The starting design is an antibody Fv that sits across helices, strands and loops of a bacterial GIY-YIG domain-containing protein.

Target: MNKRGFVYILTNQNQTVLYIGVTSNLKQRIYQHKNMLVEGFSKKYRTHKLVYYEIAENIESAILREKQLKRWHKDWKVNLIKQSNPDLDDLYDSL

Starting design: VH: QVQLQESGPGLVKPSETLSLTCTVSGFPINDYFLHWVRQAPGKGLEWLGVIYLDGYTKYNTPFTSRLTISVDTSKNQFSLKLSSVTAADTAVYYCARIGGGGSDHWGQGTLVTVSS VL: EIVLTQSPDFQSVTPKEKVTITCRASQSVLKFLHWYQQKPDQSPKLLIKHASTLESGIPSRFSGSGSGTDFTLTINSLEAEDAATYYCQQSIVDHLTFGQGTKLEIK

The heavy chain rests on target L80 and Q83 and forms a salt bridge with R65. The light chain covers the target's stretch from N85 to S94 and reaches its strand residue Y53. Numbering runs sequentially along each chain, not by an antibody scheme.

However plausible, the structures and binding effects described here are computed predictions, not measurements. Each variant is made from and compared with the parent sequence, the best design up to that point.

## Variant 1

Problem: Can I order heavy-chain Y32K without worrying about losing binding?

Solution: No, predicted binding drops sharply. This CDR-H1 tyrosine only grazes target Q83, yet with lysine the antibody cannot be placed reliably. So slight a contact does not explain the loss; the ring may support the loop itself.

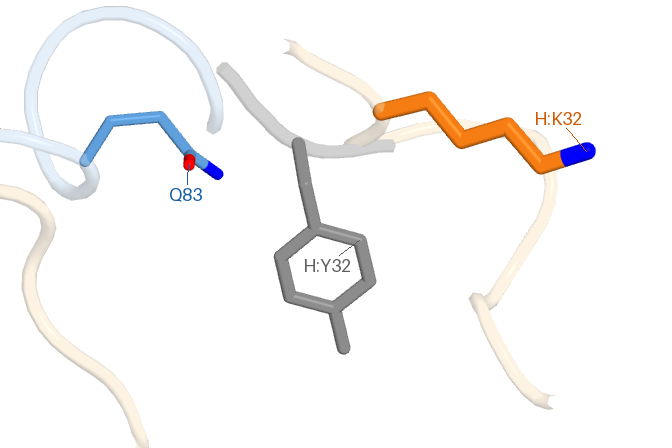
Heavy-chain Y32K laid onto the parent's pose, with the old side chain gray, the new one orange and target Q83 blue. Throughout, dashed lines are the polar contacts of just the one model drawn; some don't hold up in repeat predictions, and the text doesn't count them.

## Variant 2

Problem: Can you explain what heavy-chain D31K does to binding?

Solution: It enhances predicted binding and joins the parent sequence. Both residues hydrogen-bond through the backbone to target N79 and Q83, while elsewhere a like-charge approach between light-chain D94 and target E54 disappears. The added positive charge may suit this acid-rich site, although no new salt bridge appears.

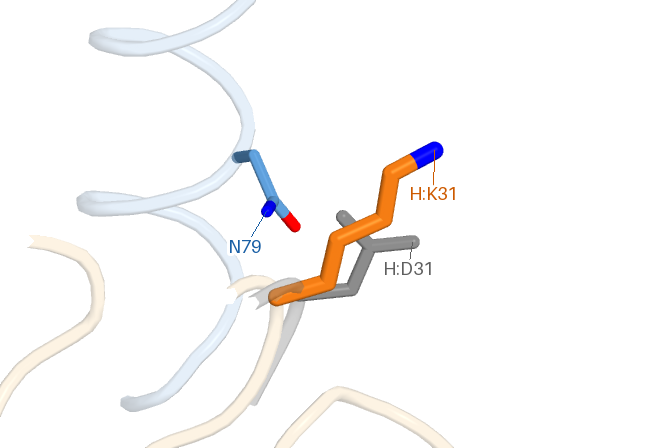
Heavy-chain D31K with target N79.

## Variant 3

Problem: Does heavy-chain D54E+Y56F+G99Y favour binding or disfavour it?

Solution: It strongly disfavours binding in the model. Heavy-chain E54 loses the aspartate's salt bridge to target R65 and its contact with W72, and heavy-chain F56 moves from target R65 to E54. Heavy-chain Y99 now leans on target Q83, but heavy-chain L53 leaves target N79 and L80. The CDR-H2 losses probably outweigh the gains.

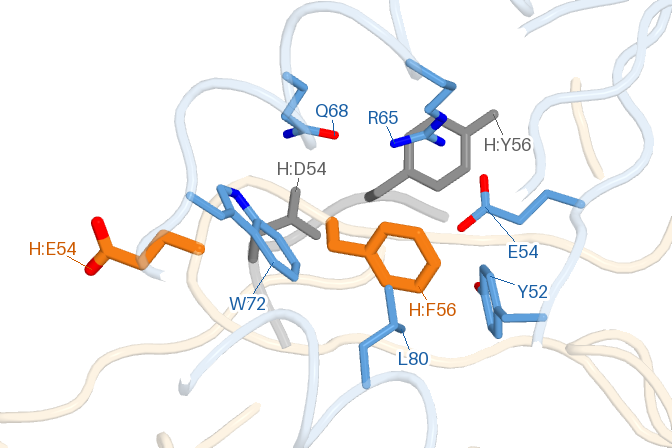
Heavy-chain D54E+Y56F with target E54, R65 and W72.

## Variant 4

Problem: Does heavy-chain K31T+D54W+G100S leave affinity intact?

Solution: No, predicted affinity falls steeply, and no dependable pose emerges. The original residues supply backbone hydrogen bonds to target N79 and Q83 and the salt bridge to R65. Bulky, neutral tryptophan cannot replace that charge pair, though any of the three mutations could contribute.

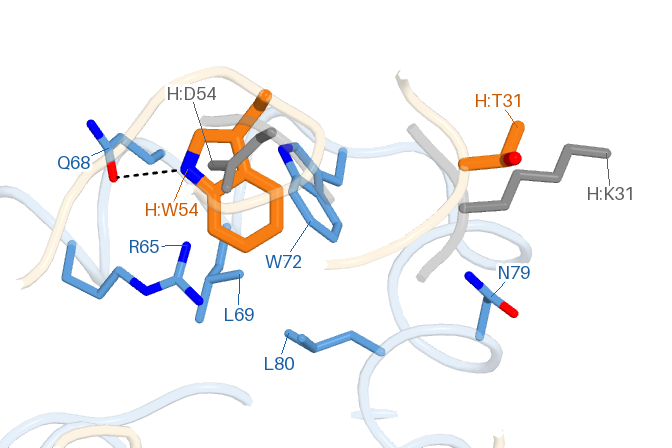
Heavy-chain K31T+D54W with target R65, W72 and N79.

## Variant 5

Problem: What does heavy-chain L53F+D54E with light-chain D94T do to affinity?

Solution: Nothing meaningful; predicted affinity holds steady, and the parent sequence stays. Heavy-chain F53 trades target N79, L80 and Q83 for W76, while heavy-chain E54 trades target R65 and W72 for a backbone hydrogen bond to Q68. Light-chain T94 remains peripheral. New contacts from heavy-chain Y52 to target W72 and N79 may help offset the losses.

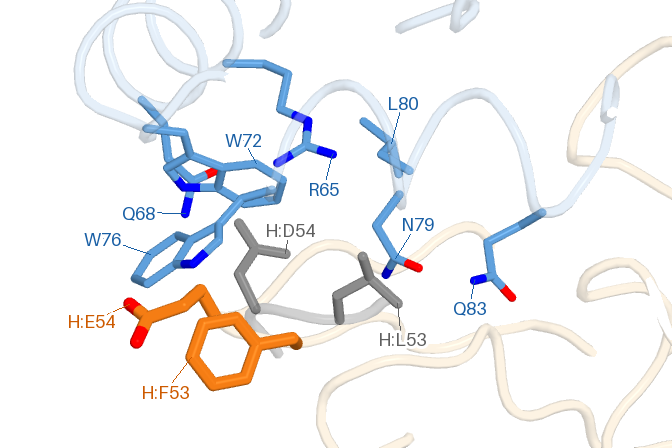
Heavy-chain L53F+D54E with target R65, Q68, W72 and W76.

## Variant 6

Problem: Can I order heavy-chain Y52F with light-chain V93I+D94T without risking binding?

Solution: Yes, binding is expected to improve, and all three mutations carry forward. Heavy-chain F52 still lies against target E54 and L80 without the hydroxyl, and light-chain I93 offers target Y53 a larger nonpolar surface. Light-chain T94 removes a negative charge near target E54 and just brushes target Y52. Better packing and less repulsion are plausible, but the contacts change too little to single out a cause.

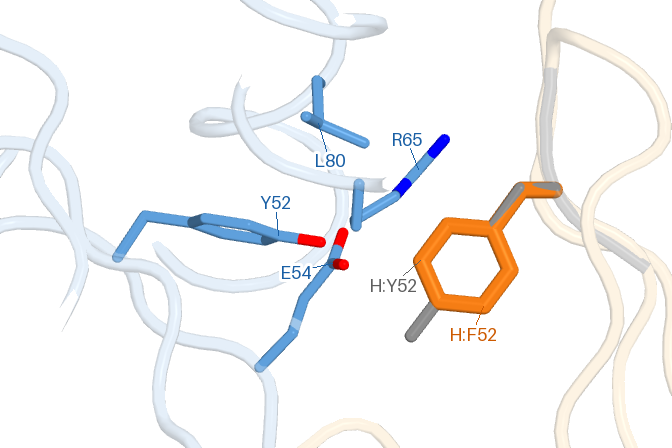
Heavy-chain Y52F with target Y52, E54, R65 and L80.

## Variant 7

Problem: How does heavy-chain D54G with light-chain I92S+T94L affect binding?

Solution: It severely impairs predicted binding, leaving the pose uncertain. Glycine removes the side chain that meets target R65 and W72 and may loosen CDR-H2. The two light-chain positions make only glancing contacts in the parent sequence, but their mutations cannot be ruled out as causes.

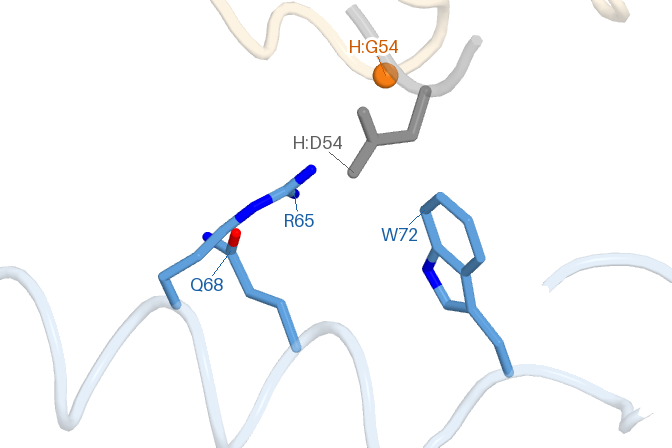
Heavy-chain D54G laid onto the parent's pose, with target R65, Q68 and W72.

## Variant 8

Problem: Does heavy-chain N30W+G99T with light-chain I92T favour binding or disfavour it?

Solution: It heavily disfavours predicted binding. All three original residues merely skim the target, and none of the replacements gains a firm contact. The antibody shifts: heavy-chain F33 loses its backbone hydrogen bond to target Q83, heavy-chain L53 leaves the same residue, and heavy-chain F52 leaves target E54. Peripheral residues may therefore help position the central ones.

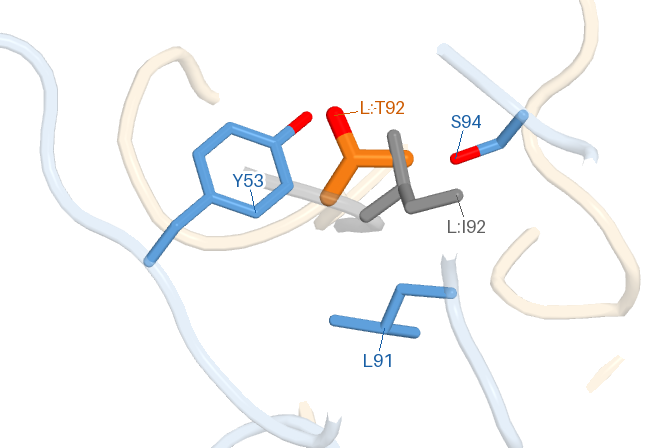
Light-chain I92T with target Y53, L91 and S94.

## Variant 9

Problem: Does heavy-chain F33V+Y56P with light-chain L30F+F32L leave affinity intact?

Solution: No, computed affinity drops greatly. Heavy-chain V33 keeps the backbone bond to target Q83 but loses the ring's packing on L80 and Q83, and heavy-chain P56 gives up target R65. In a shifted pose, light-chain F30 and L32 abandon the patch around target L91 for one around Y53. These new hydrophobic contacts apparently cannot make up for the old fit.

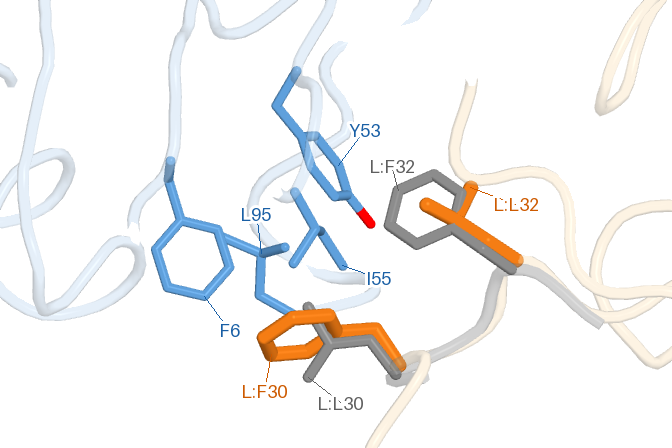
Light-chain L30F+F32L with target F6, Y53, I55 and L95, the parent laid onto the new pose.

## Variant 10

Problem: What does heavy-chain D54A with light-chain S28T+L30P+K31I do to affinity?

Solution: It lowers predicted affinity drastically, with no settled pose. Heavy-chain A54 cannot form a salt bridge with target R65, nor light-chain I31 with target D87 and D89. Proline may also distort CDR-L1 where that loop covers target L91, D93 and S94.

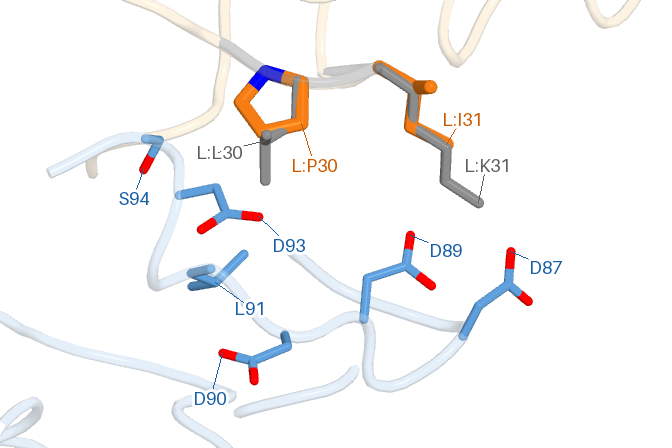
Light-chain L30P+K31I laid onto the parent's pose, with target D87, D89, L91 and S94.

## Variant 11

Problem: Can I order heavy-chain F33Y+L53P+Y56L with light-chain F32R and count on keeping binding?

Solution: No, binding is predicted to be much weaker, and the model finds no convincing placement. The original residues all provide packing, together covering target R65, N79, L80, Q83, N85 and L91. Added polarity beside the target's leucines and a proline in CDR-H2 could each disturb that fit.

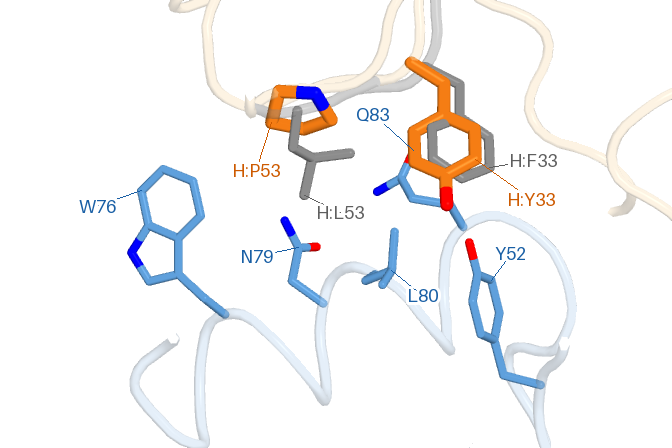
Heavy-chain F33Y+L53P laid onto the parent's pose, with target N79, L80 and Q83.

## Variant 12

Problem: Can you explain what light-chain L30F does to binding?

Solution: It impairs modelled binding. Leucine nestles against target L91, D93 and S94, whereas phenylalanine lies against D89 instead. With only this mutation present, the likely explanation is shape: the larger, flat ring fits poorly where the branched side chain sits.

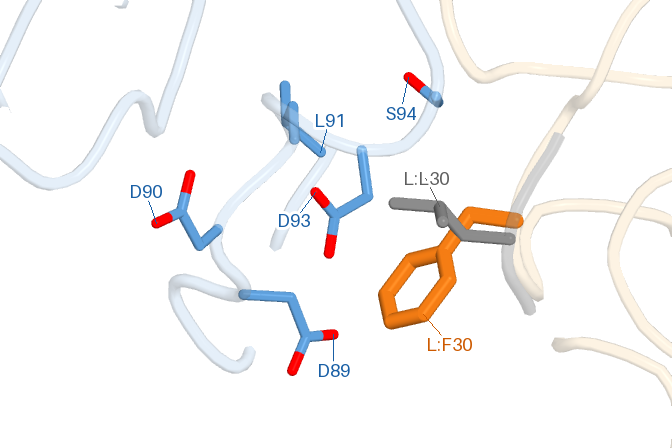
Light-chain L30F with target D89, L91, D93 and S94.

## Variant 13

Problem: Does heavy-chain K31L+L53E+D54E with light-chain F32R favour binding or disfavour it?

Solution: It strongly disfavours predicted binding, and the pose is unresolved. Charged side chains replace heavy-chain L53 beside target L80 and light-chain F32 beside target L91, where burying charge is probably costly. The variant also gives up the helpful heavy-chain K31 and lengthens the acid paired with target R65.

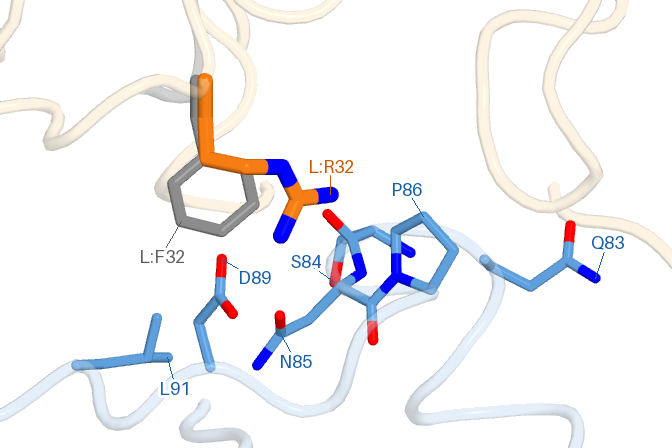
Light-chain F32R laid onto the parent's pose, with target N85, P86 and L91.

## Variant 14

Problem: Does heavy-chain F52G+G100Y with light-chain L30Y leave affinity intact?

Solution: No, expected affinity plunges, with no trustworthy pose. Heavy-chain G52 has no side chain to cover target E54 and L80, and light-chain Y30 puts a ring where phenylalanine already fares poorly. Heavy-chain G100 shares a backbone hydrogen bond with target Q83, but the effect of tyrosine there cannot be separated from the rest.

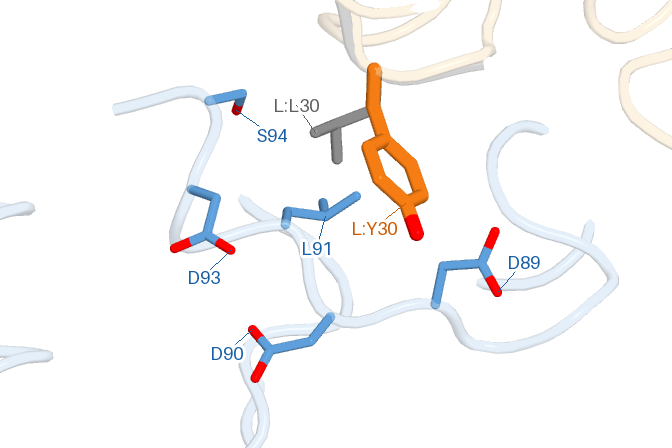
Light-chain L30Y laid onto the parent's pose, with target L91, D93 and S94.

## Variant 15

Problem: What does heavy-chain F52M+K58Y+I98L+G100R do to affinity?

Solution: It raises predicted affinity, and all four mutations are kept. Heavy-chain Y58 exchanges lysine's hydrogen bond to the target I55 backbone for packing and a hydrogen bond with target E54. Heavy-chain R100 gives up glycine's backbone bond to target Q83, but lies against that residue and hydrogen-bonds to N79.

Heavy-chain M52 retains target E54 but loses L80, heavy-chain L98 makes no lasting contact, and heavy-chain L53 picks up target W72. Side chains that both pack and hydrogen-bond may explain the gain, though none is tested alone.

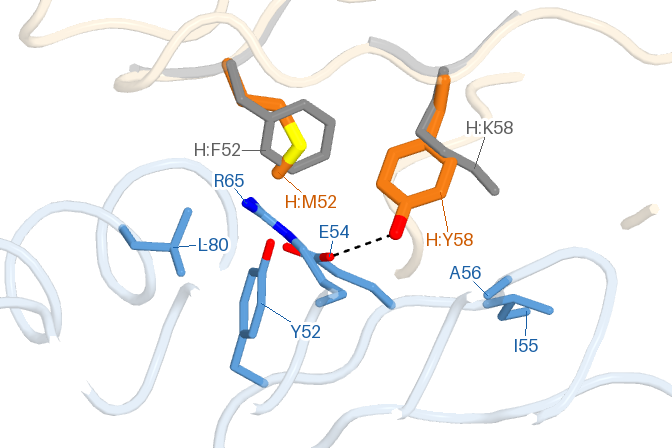
Heavy-chain F52M+K58Y with target E54, I55 and L80.

## What the target wants

Variant 15 is the best design overall, with predicted binding far better than at the start. It carries heavy-chain D31K+Y52M+K58Y+I98L+G100R and light-chain V93I+D94T, and its interface is modelled with confidence.

Final design: VH: QVQLQESGPGLVKPSETLSLTCTVSGFPINKYFLHWVRQAPGKGLEWLGVIMLDGYTYYNTPFTSRLTISVDTSKNQFSLKLSSVTAADTAVYYCARLGRGGSDHWGQGTLVTVSS VL: EIVLTQSPDFQSVTPKEKVTITCRASQSVLKFLHWYQQKPDQSPKLLIKHASTLESGIPSRFSGSGSGTDFTLTINSLEAEDAATYYCQQSIITHLTFGQGTKLEIK

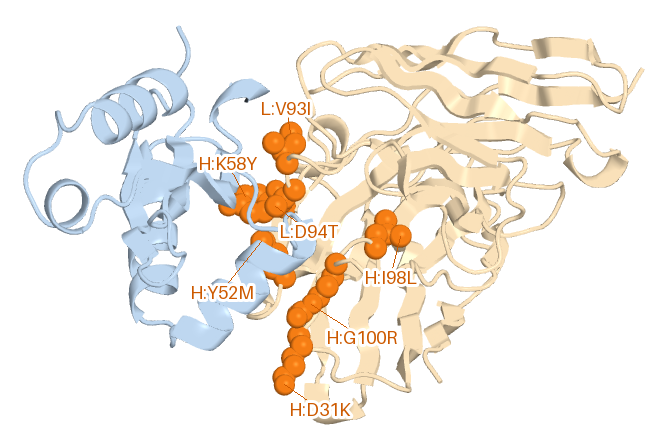
The final complex, with the target pale blue, the antibody pale orange and side chains that differ from the start as orange spheres.

The predictions favour a hold on the target helix bearing N79, L80 and Q83, through hydrophobic heavy-chain F33 and L53 and backbone hydrogen bonds from heavy-chain K31 and F33. The best combination adds heavy-chain R100 as a long hydrogen-bond donor to that helix, and meets target E54 with flexible heavy-chain M52 and the polar aromatic Y58. Acidic heavy-chain D54 and aromatic Y56 suit target R65, although one variant loses that salt bridge at no clear cost.

On the light chain, they favour branched L30 and aromatic F32 against target L91, positive K31 beside target D87 and D89, and aliphatic I93 on target Y53 and I55.

They argue most directly against lysine at heavy-chain 32 and a ring at light-chain 30. With less certainty, because the mutations come in groups, they also discourage prolines in the contacting loops, charges in place of heavy-chain L53 or light-chain F32, and stripping away the side chains that form salt bridges.